Side-chain changes in an antibody Fv designed against an acyl carrier protein

The starting design is an antibody Fv that sits across helices and loops of an acyl carrier protein from Roseobacteraceae. All structures and outcomes described here are predictions from a model, and none has been verified by experiment.

Target sequence: MTESEVWQRLTSVFQDVFEDDEITLSPETTAEAIEDWDSLTNIQLLIAIEKAFPGLQFSTGEVANLQNVGDLVSAIIKRVAT

Starting design: VH: EVQLVQSGAEVKKPGSSVKVSCKASGGSLRNLVISWVRQAPGQGLEWMGVIAVKRGTTNYAQKFQGRVTITADESTSTAYMELSSLRSEDTAVYYCARLTVIGFGTFIDYWGQGTLVTVSS VL: NFMLTQPHSVSESPGKTVTISCTRSSGIGILYGLQWYQQRPGSAPTTVIYEGTIRFSGVPDRFSGSIDSSSNSASLTISGLKTEDEADYYCQSIDVDTIGRVFGGGTKLTVL

Predicted starting complex, target first:
């Protein structure tokens, strides 16, 4: 997958989980940028991402190192580019 | 600093109800998620349910489905747990706990001080 | 649904090292939102470790957490054991299917 395809699919996942078709993502996006992002929707989001990118499964330590959507995209690209 | 302050101890009769409050303060109060957990004397921790305060979304442990109601008031950052049809085995310390997310998927718990509920005739 | 299994009790002498295990009973995958709590008698639980390995603010560096994905388990290790470490210790994970919390049964640590 190209980086552009990752960004596009990931945006769709966010829009679905948060039920907001107007969500846009940037490398700097964090939970503070999205109104309904709480610890419960965060769990739902991680599950939805793993479903949207076949073969992707985050380790516990890997999740703890992700600070923003840019870090998330980088982690996805490393796993799907192999 | 994150704090959770619970209402005071209560003594209840079998068949009655109890409502315990949990007020959050400090840190970011944005999009609070409050769980309720109890501990009977000499026993382990038992999850009862959770509420997303802003959205009003709740989820209850199967054991308590039908007896527990968790509500919240976003304007005061306060969650409430009501347990009905009390029995002596409901005697326990009731805790609220705030599950906070930091960054992207880093989860941290903060605990209230606990509320002793004693059910006796 | 799954269970988290902990030993009922562990004991060790001051200055030694103790390890408390937390094993998921069934299912595949990582222990989401794994936390370790310390509970002293008459007190509320307090967070010691979050995300399996990260120490909560103010927790001494002799406390450490680890995850073993191959055995679907986590461990809390306390080195340089002190009498003040005598407490009950609980692990907890999040059940992603129910968005509920699963607690281990607790481990009583005795420092002899």

Numbering is sequential along each chain, and residues without a heavy-chain or light-chain label belong to the target. Heavy-chain K54 and R55 form salt bridges with an acidic loop containing E35, D36 and D38. Heavy-chain F104, in CDR-H3, lies among hydrophobic side chains, while the light chain meets the helix bearing L40, I43, I47 and E50. Each design is compared with its parent sequence, the best one so far.

Heavy-chain V33F enlarges a CDR-H1 valine that rests against D38 and L40. Predicted affinity decreases sharply. The model finds no reliable placement for the antibody, suggesting that the ring is hard to accommodate.

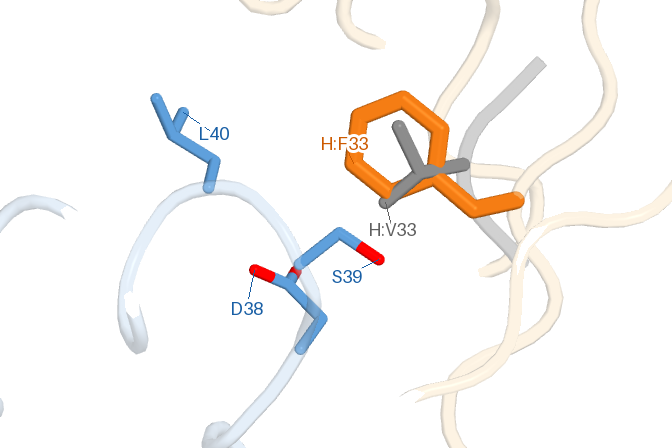
Heavy-chain V33F, with the old side chain in gray, the new one in orange, and target D38, S39 and L40 in blue. Each close-up shows one of several predicted models, with close polar atoms joined by dashes; the description keeps to bonds found in a majority of the models.

Heavy-chain V33F/V101T combines that change with one at a CDR-H3 valine touching S39 and N42. This design is a poorer predicted binder than the parent sequence. The ring meets D38 and S39 and the threonine hydrogen-bonds to S39, but the antibody shifts and heavy-chain N31 loses its bonds to the E35 and W37 backbone. The threonine seems to offset only part of the ring's cost.

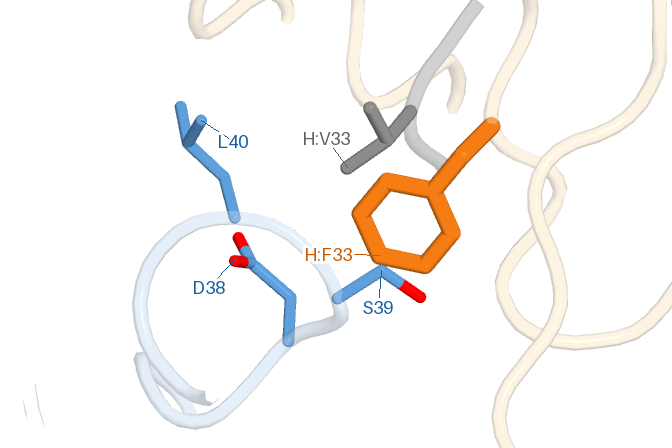
Heavy-chain V33F beside target D38, S39 and L40.

Heavy-chain V33L puts leucine in place of the valine next to D38 and L40. The change is computed to be unfavorable. Leucine touches S39 and L40, and heavy-chain N31 loses the same hydrogen bonds, so extra bulk here probably displaces CDR-H1.

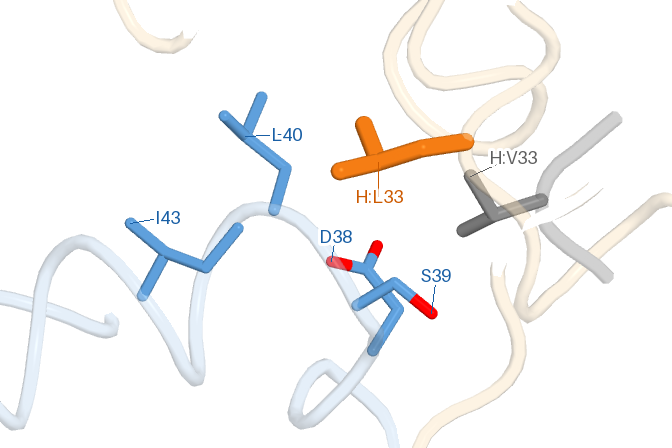
Heavy-chain V33L with target D38, S39, L40 and I43.

Heavy-chain F104R replaces the ring surrounded by F14, W37, L45, L46, L66 and L72. The design falls far behind in the prediction, with no dependable binding arrangement. A charged group is probably costly to bury in such nonpolar surroundings.

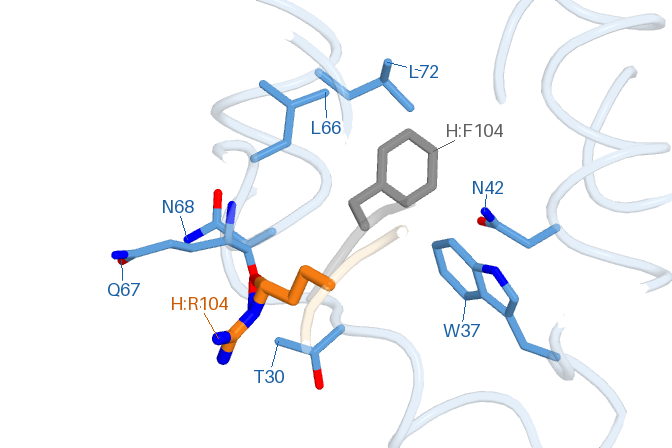
Heavy-chain F104R with target W37, N42, L66 and L72.

Heavy-chain V50W enlarges a CDR-H2 residue in contact with L40. Predicted affinity is essentially unchanged. Tryptophan keeps L40 and also reaches I43, so there appears to be room here but little reward for filling it.

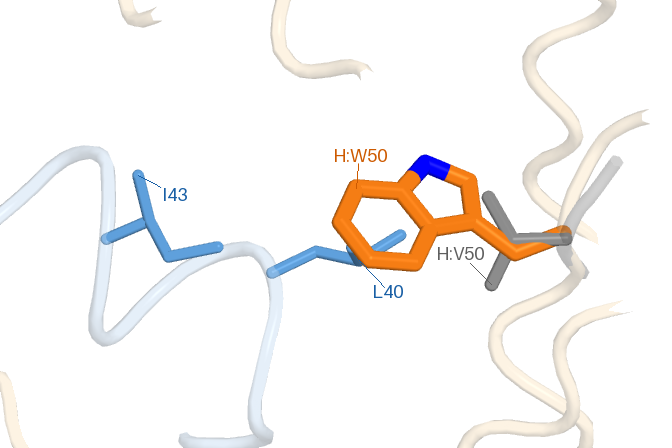
Heavy-chain V50W beside target L40 and I43.

Heavy-chain G103A/light-chain Y32A alters a glycine that grazes A31, L66 and Q67 and a tyrosine hydrogen-bonded to E50. The pair is computed to be neutral. The heavy-chain alanine touches A64 and bonds to N42 through its backbone, while the light-chain alanine makes no lasting contact. Gain and loss may cancel.

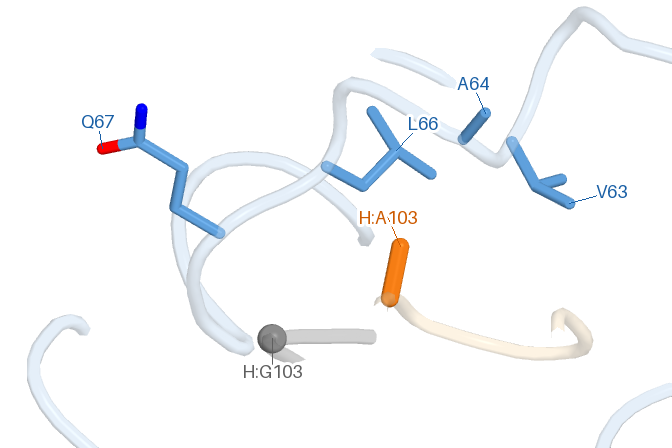
Heavy-chain G103A with target V63, A64, L66 and Q67.

Heavy-chain A52T changes a CDR-H2 alanine at the fringe of D38 and L40. It is expected to hurt. Threonine settles against L40, but the backbone of heavy-chain L99 loses its hydrogen bond to S39, perhaps because the branched side chain nudges the helix away.

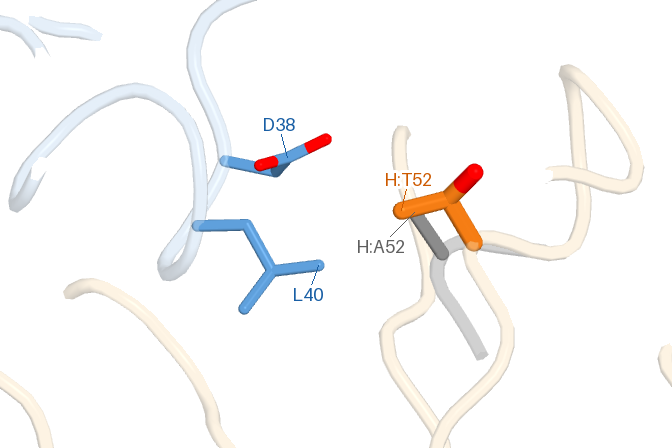
Heavy-chain A52T beside target D38 and L40.

Heavy-chain L99E/light-chain V96R replaces a CDR-H3 leucine lying against S39 and a CDR-L3 valine touching I47. Predicted affinity increases greatly, and this design becomes the parent sequence. The glutamate hydrogen-bonds to S39, the arginine forms a salt bridge with E50, and heavy-chain F104 gains contact with N42, N68 and V69 while leaving L45. Polar partners at both ends of the helix plausibly anchor it, though neither change can be credited alone.

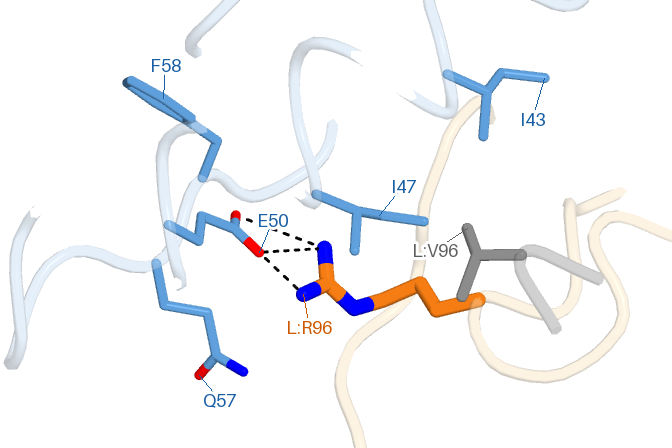
Light-chain V96R with target I47, E50, Q57 and F58.

Heavy-chain V101Y/T106I changes a valine that now touches D38, S39 and N42, and a threonine that touches S39 and I43 and hydrogen-bonds to N42. The design comes out level in the prediction. Tyrosine reaches A31, W37 and D38, while isoleucine keeps the threonine's neighbors without its hydrogen bond. Heavy-chain R30 lets go of E32, so losses may balance the new packing.

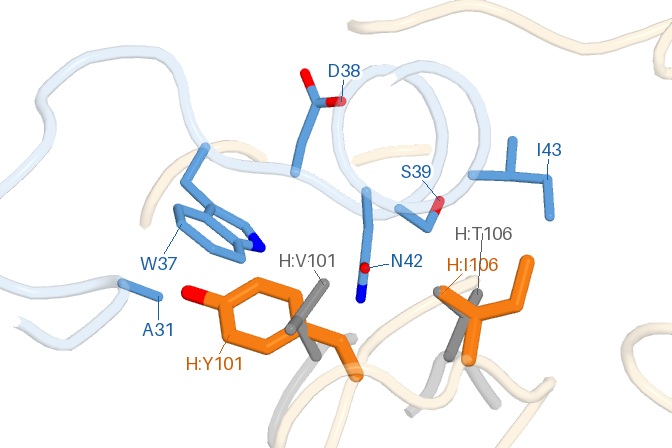
Heavy-chain V101Y/T106I with target A31, W37, D38, S39, N42 and I43.

Light-chain I54Y/I94F puts rings in place of isoleucines touching A64 and I43, respectively. Predicted affinity stays about the same. Both contacts persist and the tyrosine bonds to the G61 backbone, but light-chain L31 and L34 lose their backbone hydrogen bonds to T60, possibly an even trade.

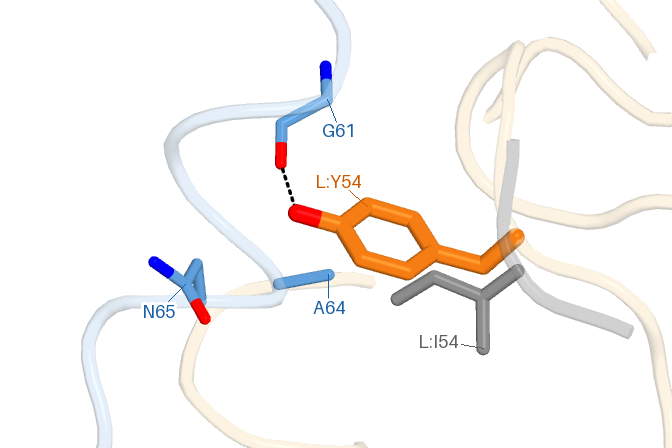
Light-chain I54Y with target G61, A64 and N65.

Light-chain I30S/I94W shrinks a CDR-L1 residue lying against Q57 and S59 and enlarges the CDR-L3 residue on I43. The result is a comparable predicted binder. Serine only brushes the target, tryptophan spans I43 and I47, and the same bonds to T60 disappear. Wider coverage of the helix may compensate for a looser hold nearby.

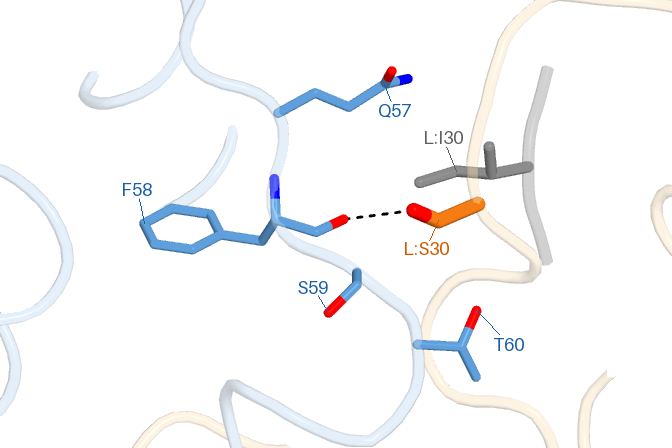
Light-chain I30S with target Q57, F58, S59 and T60.

Heavy-chain R30K/T100V alters an arginine bonded to the backbone of A31, E32 and I34, and a threonine that scarcely reaches S39. The pair is expected neither to help nor to hurt. Lysine keeps only the bond to E32 and valine remains peripheral, which suggests that the arginine's wider network contributes little.

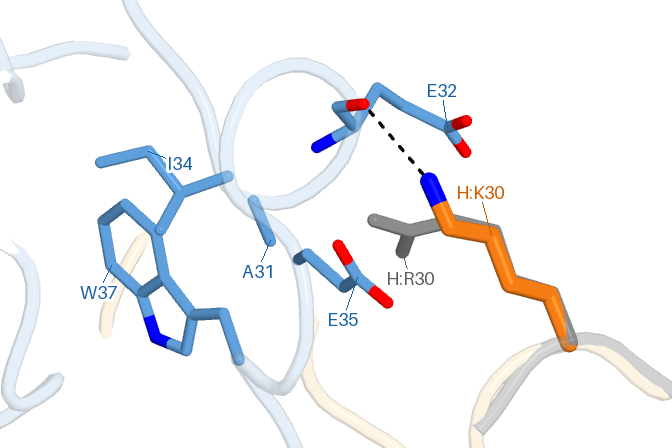
Heavy-chain R30K with target A31, E32 and I34.

Light-chain I30L exchanges the isoleucine against Q57 and S59 for its isomer. The design is a better predicted binder and becomes the parent sequence. Leucine rests on S59, light-chain Y32 also gains S59, and the backbone of light-chain E51 bonds to T60. Moving the branch point outward may let the light chain settle more comfortably.

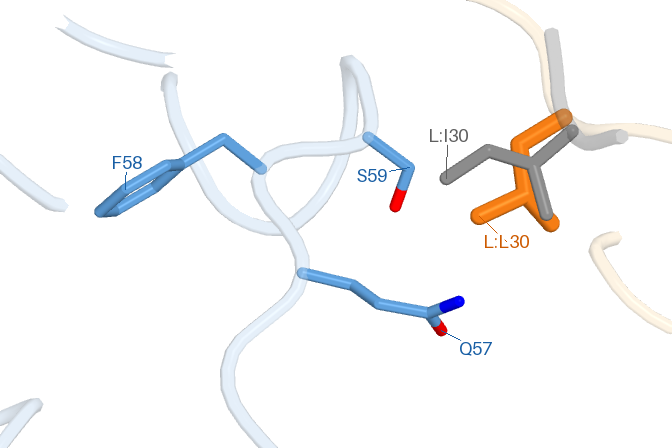
Light-chain I30L beside target Q57, F58 and S59.

Heavy-chain F104N/T106L replaces the ring now lying among W37, L46, L66, N68, V69 and L72, along with the threonine that touches S39 and bonds to N42. The pair is computed to be strongly unfavorable. Asparagine stays near L66, N68 and L72 but loses W37, L46 and V69, and leucine turns to V63 and A64. An underfilled pocket and the missing threonine hydroxyl could both contribute.

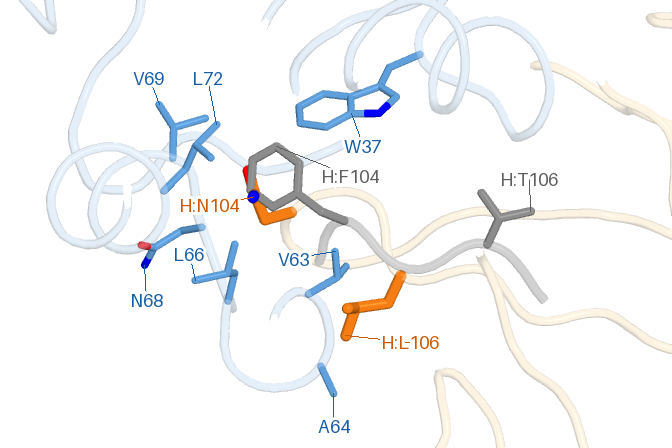
Heavy-chain F104N/T106L with target W37, V63, A64, L66, N68 and L72.

Heavy-chain F104H/light-chain Y32N changes that same ring and a tyrosine now resting on F58 and S59. Predicted affinity decreases steeply. Histidine bonds to the L66 backbone but gives up L46 and V69, while asparagine only skims T60. Both sites lose nonpolar contact, a likely cause, although their shares cannot be separated.

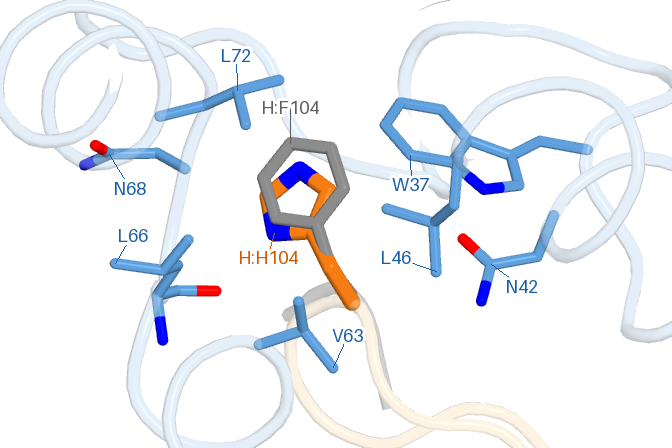
Heavy-chain F104H with target W37, N42, L46, L66 and L72.

Heavy-chain A52S/light-chain R96K changes the alanine near D38 and L40 and the arginine that touches I47 and pairs with E50. The design matches the parent sequence closely in the prediction. Serine hydrogen-bonds to D38, and lysine keeps the salt bridge while bonding to the F58 backbone. Either positive side chain appears able to serve E50.

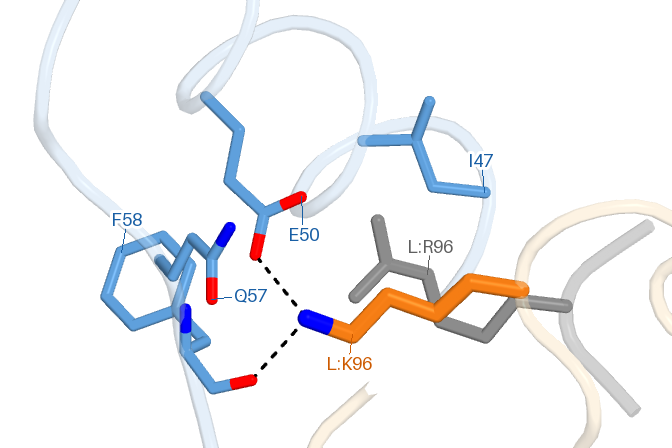
Light-chain R96K with target I47, E50, Q57 and F58.

Heavy-chain G105S/light-chain Y32F changes a glycine in glancing contact with N42 and V63 and the tyrosine on F58 and S59. The design comes out ahead in the prediction, and both changes are kept. Serine makes little contact, but the phenylalanine moves onto I43, L46 and I47, and heavy-chain T106 gains a bond to the S39 backbone. Losing the hydroxyl plausibly suits the ring to this nonpolar helix face, though the serine may also help by shaping CDR-H3.

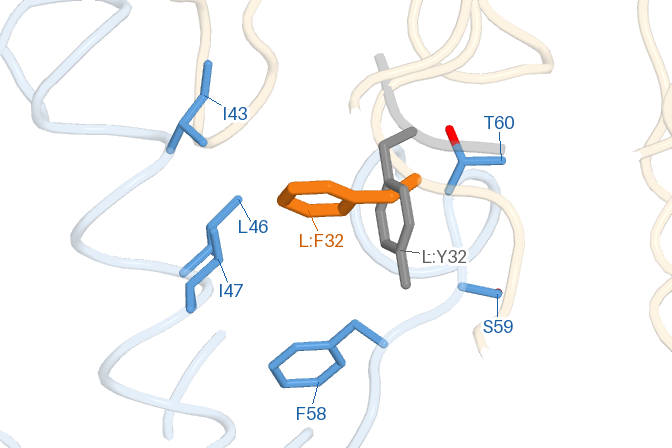
Light-chain Y32F with target I43, L46, I47, F58 and S59.

This design is the best of the series and a far better predicted binder than the start. It carries heavy-chain L99E/G105S and light-chain I30L/Y32F/V96R, and its interface is modelled with confidence.

Final design: VH: EVQLVQSGAEVKKPGSSVKVSCKASGGSLRNLVISWVRQAPGQGLEWMGVIAVKRGTTNYAQKFQGRVTITADESTSTAYMELSSLRSEDTAVYYCARETVIGFSTFIDYWGQGTLVTVSS VL: NFMLTQPHSVSESPGKTVTISCTRSSGIGLLFGLQWYQQRPGSAPTTVIYEGTIRFSGVPDRFSGSIDSSSNSASLTISGLKTEDEADYYCQSIDRDTIGRVFGGGTKLTVL

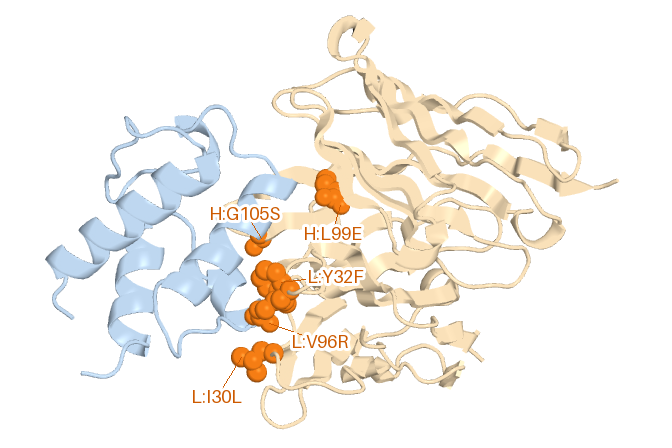
The final complex, with the target in pale blue, the binder in pale orange, and side chains that differ from the start as orange spheres.

Against this target, the predictions favor a nonpolar center with polar partners around it. Phenylalanine at heavy-chain 104 fills the pocket lined by W37, L46, L66, V69 and L72. The favored design also has phenylalanine at light-chain 32 on the hydrophobic helix face, introduced together with serine at heavy-chain 105, and leucine at light-chain 30 beside Q57 and S59. The largest predicted gain comes from combining a hydrogen-bond acceptor for S39, glutamate at heavy-chain 99, with a positive charge for E50 at light-chain 96. Heavy-chain N31, K54 and R55 hold the acidic loop in the model, although no design varies them.

The predictions disfavor side chains larger than valine at heavy-chain 33 and threonine at heavy-chain 52, and every design with a polar or charged residue at heavy-chain 104 falls far behind. Designs with added rings at heavy-chain 50 or 101, or light-chain 54 or 94, show no predicted benefit, so matching the local chemistry appears to matter more than adding bulk.